# Reshaping a nanobody against a Burkholderia oxidoreductase

A site built largely of loops asks a binder to cover scattered nonpolar side chains while satisfying the charges and exposed backbone between them. Here that problem was posed to a nanobody by an SDR family NAD(P)-dependent oxidoreductase from Burkholderia ubonensis.

Target sequence: MAPLVADLAVPEQVEAIVRTLAARFPTVDAIVNAAGGHVLRQSPPDAYADCLAGVARRWTDNFRKNTLSAVLLTEALLPHLRQPGGRIVFLSSIAAFRGSGVGCYGASKAALHPYTADLAKALGPKGVTVNTVAPGFVADTAFFGAALSDVQRKDKVAESLNGRAGTPDDIANTIGWLASPDALHVTGQVIQVNGGAERSR

Starting nanobody: QVQLVESGGGLVQAGGTLKLSCAASGSIFNLDMMAWYRQAPGKQRELVASINSDGKTYYADSVKGRFTISKDNAENTLYLRMNSLKPEDTAVYYCKAFQLVGDTEYGYWGQGTQVTVSS

Backbone model:
């Protein structure tokens, strides 16, 4: 299947891709909201003006990229979601629990936690589960270890109780489990996947 | 722990050229974005130019076509080549680096270097 390209924070573009998707696939079994990211890597270079307007821009851009995009896609797909048996998974972050340096990224991910609870409450009677996965440090497989200094690597590894950074497969395996029949009684939850770097919530 | 040291400032006549350098030291392998800011007396600090990890650049309208930002990833050094300098370019120029370590953003400022353009 060819990828569908849209700015998920623009309602009209989300509606367009959902219309295309629904024409080919009338029922959706699972919604995995993995789009997003830290605006520093994807933002316009001028987003970091050193003033209140720049602060407002950074916070707005993070919520748009990480919160609004997930909400719009999910809301647009709800009418097509299998009931019973549908699954919704959001991606949060360890930063939602302990901050992201300047606050805005972590806050934008944390906003998904109460949305998870609200959707689980509304959709649970319809046989749908709704959960959030909160990864810790996940090494880029193309640049694992090479992207960090020895000190930074040791610090990140020391955060995990099992002595290693996470991998994309570590996260994918938890998402796969949440989307499977084996997780039917798991809903409304924020599940941290970080090797023990952050505990309890 | 990360230090940014600017150099290359000084006094130059209008129409002249300067090249600023910003050397990053400490435990930095990758910088996600680097930028030059400037602050003239009595004015707000403004973004002059920036470059992200992919090499994509931004220039303020007041310097576009005259200034060139570049970086040397092997040396963790940021450059600003300033051509056709004008008296209004007089300011303290600051280097700023942005780094993501996992999901945590860190920002680092240099102490600044003075550029004075005489008419």
């Amino acid at each position: 299947m060819a990828p569908l390209v849209a700015d998920l924070a623009v309602p009209e573009q989300v509606e367009a891709i959902v219309r295309t998707l629904a024409a080919r696939f009338p029922t959706v079994d699972a919604i995995v909201n993995a789009a997003g990211g830290h605006v520093l890597r994807q933002s316009p270079p001028d987003a970091y003006a050193d003033c209140l307007a720049g602060v407002a821009r950074r916070w707005t851009d993070n919520f748009r990229k990480n919160t609004l995009s997930a909400v719009l896609l999910t809301e647009a797909l709800l009418p097509h979601l299998r009931q019973p048996g549908g699954r919704i998974v959001f991606l949060s972050s360890i930063a939602a629990f302990r901050g992201s340096g300047v606050g805005c990224y972590g806050a934008s991910k944390a906003a998904l936690h109460p949305y998870t609870a609200d959707l689980a409450k509304a959709l649970g009677p319809k046989g749908v589960t709704v959960n959030t996965v909160a990864p810790g440090f996940v090494a880029d497989t193309a640049f694992f270890g090479a992207a960090l200094s020895d000190v930074q690597r040791k610090d990140k590894v020391a955060e995990s109780l099992n002595g290693r950074a996470g991998t994309p497969d570590d996260i994918a395996n938890t998402i796969g489990w949440l989307a499977s029949p084996d997780a039917l009684h798991v809903t409304g939850q924020v599940i941290q996947v970080n090797g023990g770097a952050e505990r309890s919530r | 722990q990360v230090q940014l040291v600017e150099s290359g400032g000084g006094l130059v006549q209008a129409g002249g050229t300067l090249k600023l350098s910003c050397a990053a030291s400490g435990s930095i392998f990758n910088l996600d974005m680097m930028a030059w800011y400037r602050q003239a007396p009595g004015k707000q600090r403004e973004l002059v130019a920036s470059i992200n990890s992919d090499g994509k650049t931004y220039y303020a309208d007041s310097v576009k076509g005259r200034f060139t930002i570049s970086k040397d990833n092997a040396e963790n050094t940021l450059y600003l080549r300033m051509n056709s300098l004008k008296p209004e370019d007089t300011a303290v120029y600051y280097c700023k680096a942005f780094q993501l370590v996992g999901d945590t953003e860190y920002g680092y400022w240099g102490q600044g270097t003075q550029v004075t353009v005489s008419s």

All structures and effects on binding were computational predictions, not measurements. Each variant was compared with the parent, the best design so far. Substitutions were always in the binder, and numbering ran sequentially along each chain rather than by an antibody convention.

## Glutamate in place of Leu100

Swapping in glutamate at position 100 left a weaker predicted binder. In CDR3, Leu100 had rested against target His38, Leu40 and Arg41, whereas the variant could not be placed reliably. Nonpolar contact probably mattered more here than a charge complementary to the arginine.

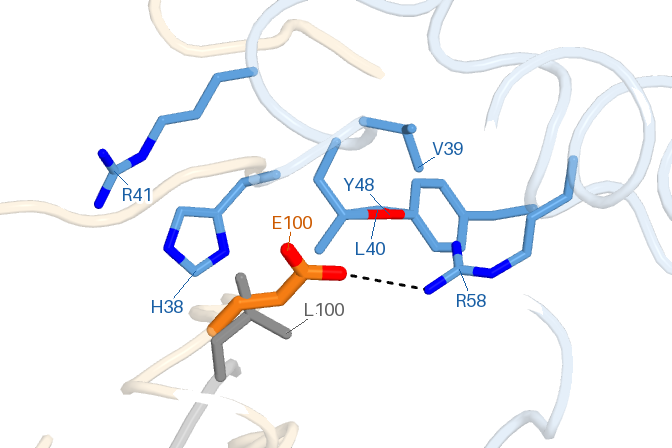
Glutamate (orange) in place of Leu100 (gray), with target residues in blue, including His38, Leu40 and Arg41. Only one of the repeated predictions is pictured each time, with dashes for its possible hydrogen bonds; only those that persist from model to model count as bonds in the text.

## Tryptophan in place of Val101

All told, the Trp101 variant was predicted to bind far more weakly. Val101 had lain against target Lys156. No dependable arrangement emerged with tryptophan, whose indole may have been too bulky.

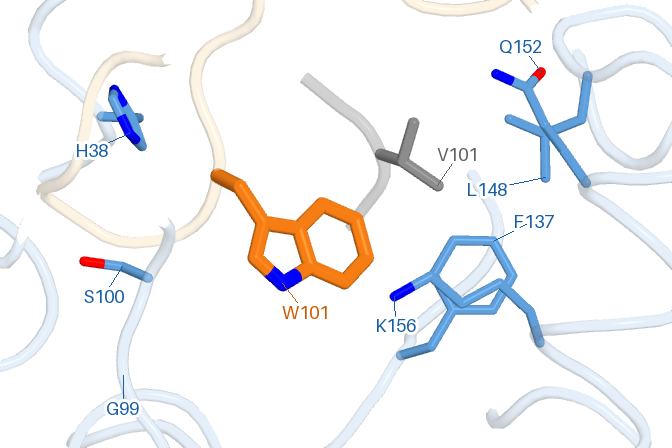
Tryptophan in place of Val101, overlaid on the parent's pose near target Leu148, Gln152 and Lys156.

## Serine, glutamine and aspartate in place of Phe29, Met33 and Gly55

In this binder, Ser29, Gln33 and Asp55 together left predicted binding about the same. Met33 had contacted target Pro45 and Tyr48; glutamine instead met target Leu40 and hydrogen-bonded to its backbone. Position 29 lost only glancing contacts and position 55 had no steady partner either way, so gains and losses may have balanced.

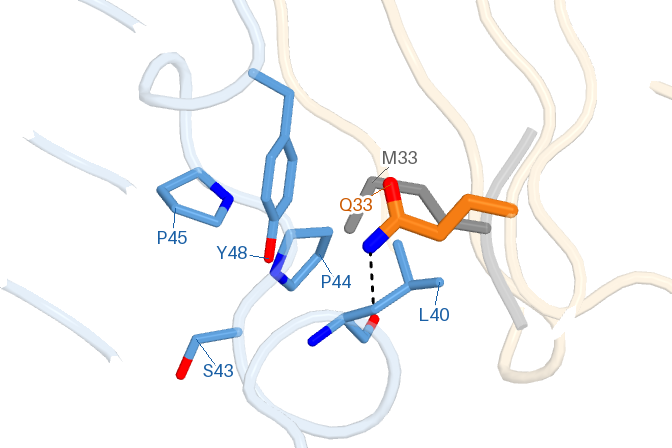
Glutamine in place of Met33, with target Leu40, Pro45 and Tyr48.

## Serine, glutamine and serine in place of Phe29, Met33 and Lys56

The predicted effect of combining Ser29, Gln33 and Ser56 was stronger binding, and this variant became the parent. Ser29 grazed target Ala146, Gln33 exchanged methionine's packing for light contact with target Leu40 and Tyr48, and position 56 remained unengaged.

The benefit may have been indirect. Binder Phe98, Val101 and Glu105 gained contacts with target Val102, Leu148 and Tyr48, respectively, although binder Leu100 and Glu105 drew away from target Leu40 and Val102. No single substitution could be credited.

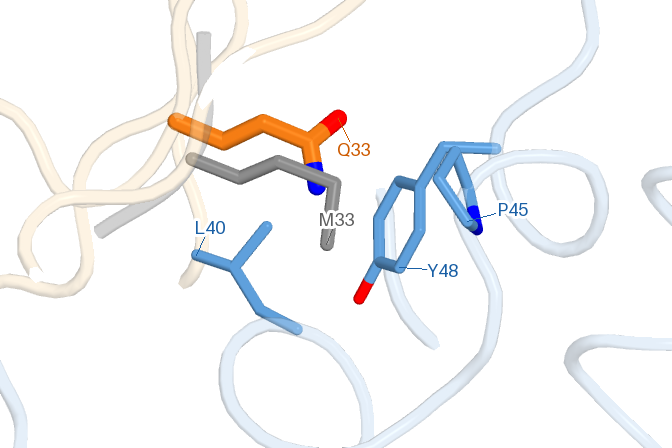
Glutamine in place of Met33, beside target Leu40, Pro45 and Tyr48.

## Leucine in place of Tyr106

The complex bearing Leu106 was predicted to be far looser than the parent's. Tyr106 had only brushed target Val102, yet the variant had no trustworthy placement. That marginal contact did not explain the loss.

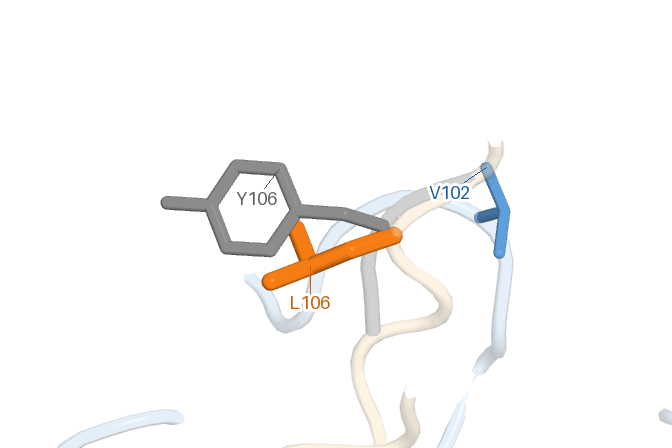
Leucine in place of Tyr106, overlaid on the parent's pose beside target Val102.

## Aspartate, asparagine and glutamate in place of Phe98, Asp103 and Tyr106

Swapping in Asp98, Asn103 and Glu106 left a much weaker predicted binder, with no reliable position on the target. Phe98 had covered target Leu40, Tyr48 and Val102, while Asp103 had hydrogen-bonded to target His38 and Ser93. Replacing two aromatic rings with carboxylates, which are costly to bury, plausibly hurt, but the three effects were inseparable.

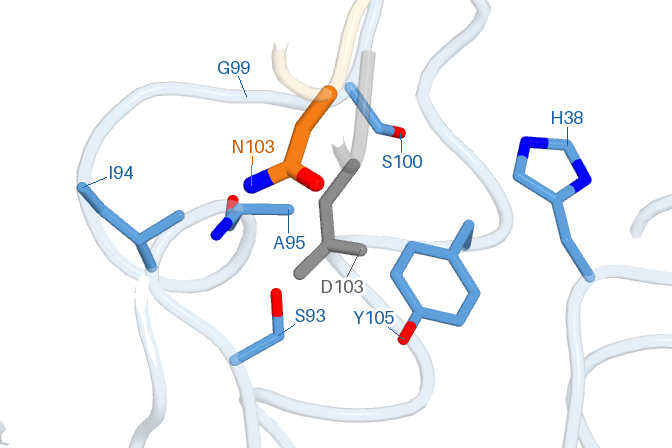
Asparagine in place of Asp103, with target His38, Ser93 and Tyr105.

## Glutamate in place of Asp103

Overall, the Glu103 variant was expected to bind about as well as the parent. The longer side chain left target His38, Ser93 and Tyr105 for Ile94 and Ala95, and formed salt bridges with target Arg98 and Lys156. Lost hydrogen bonds and repulsion from nearby target Glu159 may have cancelled those gains. Aspartate was retained.

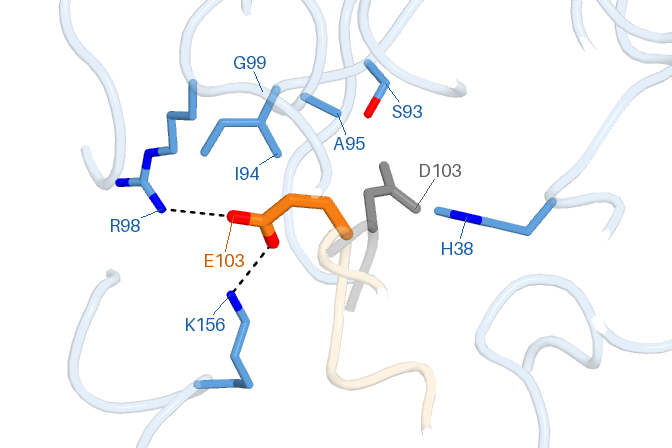
Glutamate in place of Asp103, with target His38, Ser93, Arg98 and Lys156.

## Isoleucine in place of Phe98

In this binder, Ile98 boosted predicted binding and was carried forward. Of the ring's target partners, Leu40, Tyr48 and Val102, isoleucine kept only Leu40. However, binder Gln33 and Ser50 gained hydrogen bonds to the target backbone at Pro45, as did binder Tyr37 at target Asp50. The smaller side chain perhaps let this face settle better, despite binder Asp32 losing its salt bridge to target Arg41.

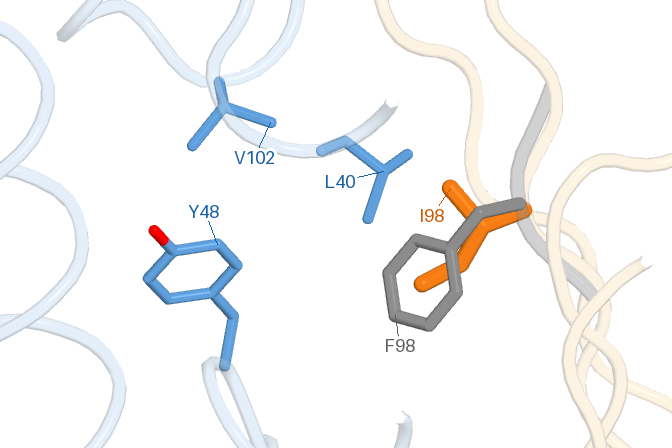
Isoleucine in place of Phe98, with target Leu40, Tyr48 and Val102.

## Isoleucine in place of Leu100

The computed effect of Ile100 was stronger binding, and it joined the parent. Like leucine just before it, isoleucine contacted target His38, Leu40 and Arg41, but it added a backbone hydrogen bond to Arg41. The Asp32 salt bridge returned, and binder Gly102 gained a backbone hydrogen bond to target His38. Branching nearer the backbone may have steadied the loop.

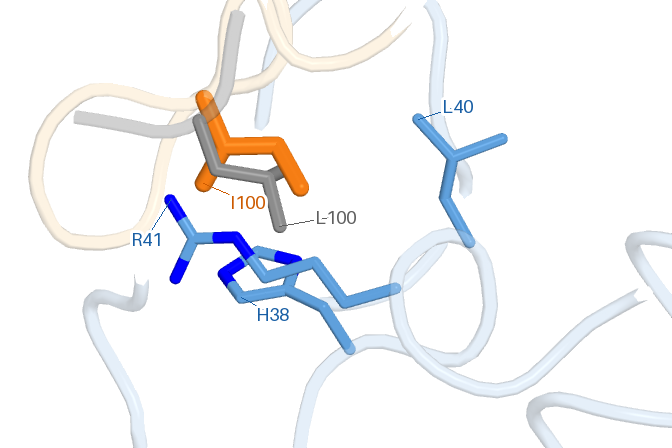
Isoleucine in place of Leu100, with target His38, Leu40 and Arg41.

## Valine, glutamate and asparagine in place of Ile100, Asp103 and Gly107

The complex bearing Val100, Glu103 and Asn107 was modelled as looser than the parent's. Valine lost target Leu40, glutamate again traded target Ser93 for salt bridges, and asparagine pressed on target Val102, which glycine had skimmed. Since Glu103 alone had been neutral in an earlier parent, suspicion fell on the other two, though neither was isolated.

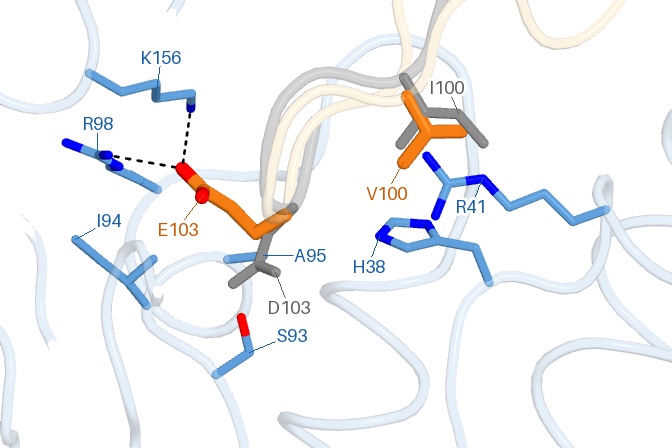
Valine and glutamate in place of Ile100 and Asp103, with target His38, Arg41, Arg98 and Lys156.

## Isoleucine in place of Thr104

Swapping in Ile104 left a far weaker predicted binder. Both side chains touched target Ser100, but binder Gln33 and Tyr37 lost their hydrogen bonds to the target backbone. Exchanging a hydroxyl for nonpolar bulk may have disturbed how the nanobody sat.

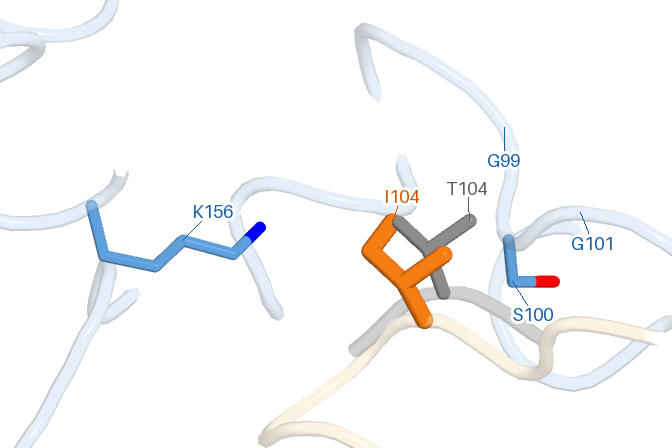
Isoleucine in place of Thr104, with target Ser100 and Lys156.

## Isoleucine in place of Thr57

All told, the Ile57 variant was predicted to bind much like the parent and was not kept. Either residue merely grazed target Pro45, suggesting a peripheral position. A new contact between binder Ser56 and that proline brought no evident benefit.

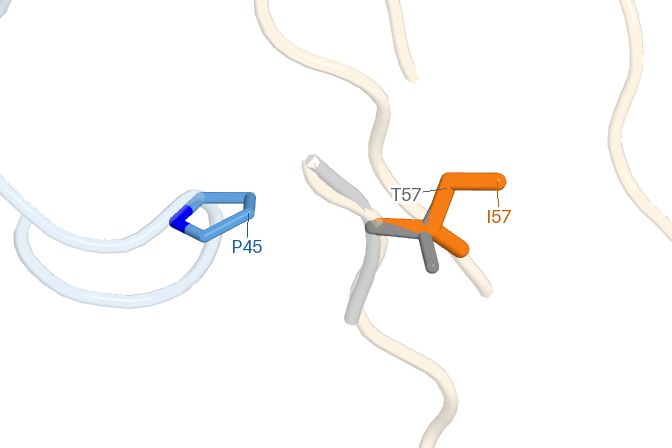
Isoleucine in place of Thr57, beside target Pro45.

## Threonine, valine and arginine in place of Lys96, Gln99 and Gly107

In this binder, Thr96, Val99 and Arg107 together sharply reduced predicted binding. Position 99 exchanged a hydrogen bond to target Gln152 for packing against target Phe143 and Ala147, while the other two lost faint contacts. The nanobody shifted, and new hydrogen bonds elsewhere apparently failed to compensate. The cause could not be narrowed to one substitution.

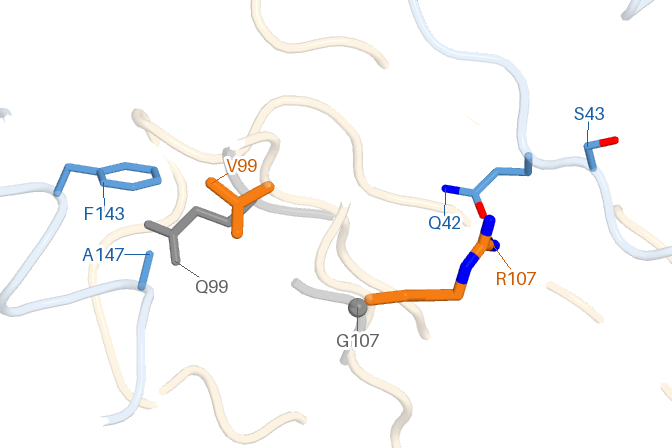
Valine and arginine in place of Gln99 and Gly107, with the parent overlaid on the new pose near target Phe143 and Ala147.

## Asparagine in place of Asp32

The expected effect of Asn32 was weaker binding. The salt bridge to target Arg41 gave way to slight contact, and binder Gly102 lost its hydrogen bond to target His38. Because asparagine nearly matches aspartate in size, the missing charge was the likeliest cause.

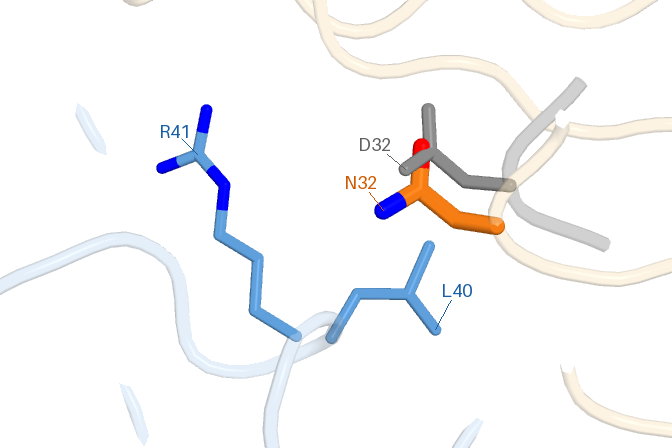
Asparagine in place of Asp32, with target Leu40 and Arg41.

## Leucine in place of Tyr106, revisited

The complex bearing Leu106 was predicted to be far looser with this parent too. Tyrosine's light contacts with target Val102 and Lys156 vanished, as did a salt bridge from binder Glu105 to target Arg58. The ring may therefore have supported CDR3 and positioned its neighbor.

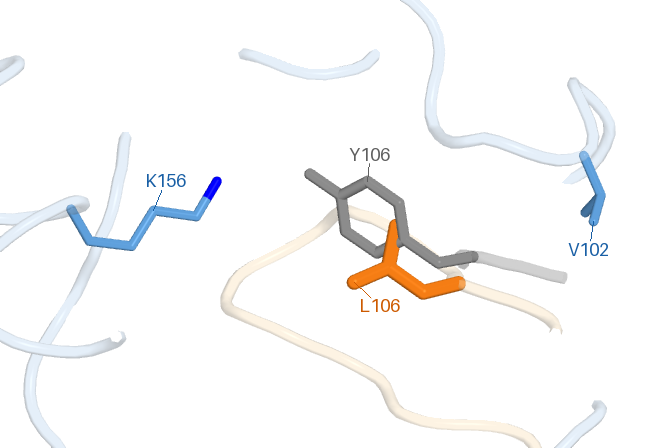
Leucine in place of Tyr106, with target Val102 and Lys156.

## Aspartate, threonine and tryptophan in place of Ser56, Gly102 and Tyr106

Swapping in Asp56, Thr102 and Trp106 left a much weaker predicted binder of uncertain placement. Ser56 and Tyr106 had made little target contact, whereas Gly102 had hydrogen-bonded to target His38. Threonine may have distorted that backbone, although either accompanying substitution could have contributed.

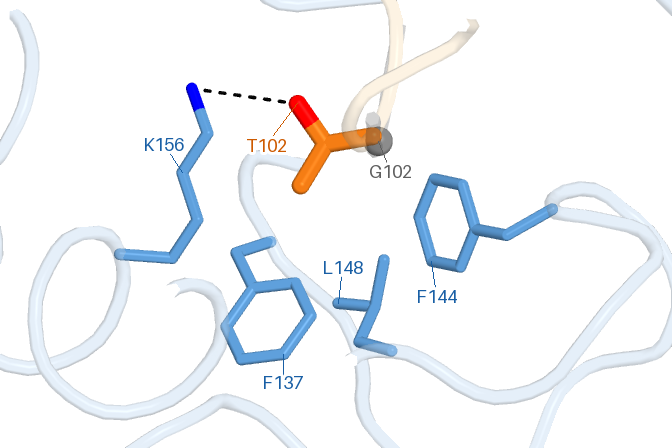
Threonine in place of Gly102, with target Phe137, Phe144, Leu148 and Lys156.

## Methionine in place of Ile100

Overall, the Met100 variant was computed to bind far more weakly. Methionine still touched target His38 and Arg41 but lost Leu40 and the backbone hydrogen bond to Arg41. Its flexible, unbranched chain probably fitted less snugly, and contacts gained elsewhere did not make up the difference.

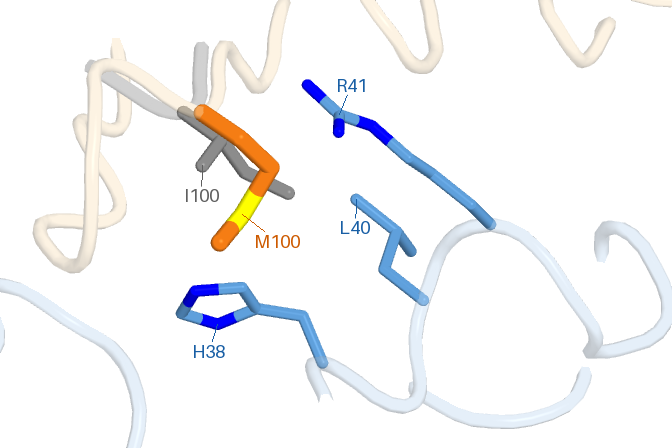
Methionine in place of Ile100, with target His38, Leu40 and Arg41.

## The resulting design

The best design carried Ser29, Gln33, Ser56, Ile98 and Ile100. It was predicted to bind far better than the starting nanobody, with moderate confidence in the modelled interface.

Final sequence: QVQLVESGGGLVQAGGTLKLSCAASGSISNLDQMAWYRQAPGKQRELVASINSDGSTYYADSVKGRFTISKDNAENTLYLRMNSLKPEDTAVYYCKAIQIVGDTEYGYWGQGTQVTVSS

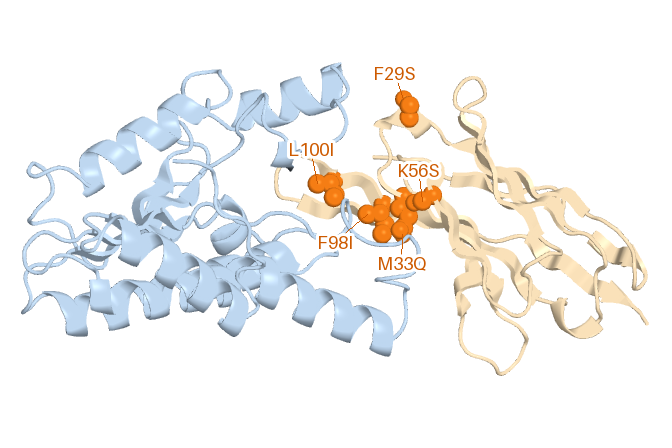
The whole final complex, with the target pale blue, the binder pale orange and the substituted side chains as orange spheres.

## What this target asked of a binder

The predictions favored isoleucine at binder positions 98 and 100 against target Leu40, with a negative charge at binder position 32 facing target Arg41. Polar binder residues Gln33, Tyr37, Ser50 and Asn52 engaged exposed target backbone. In CDR3, Gln99 hydrogen-bonded to target Gln152, Glu105 paired with target Arg58, and position 103 accepted either acidic residue when changed alone.

The predictions also favored keeping the binder's compact Val101, polar Thr104, aromatic Tyr106 and, less certainly, Gly102. They disfavored glutamate or methionine at 100, tryptophan at 101, isoleucine at 104 and a neutral amide at 32. Leucine at 106 was strongly disfavored as well, a reminder that a residue with little target contact was not necessarily free to change.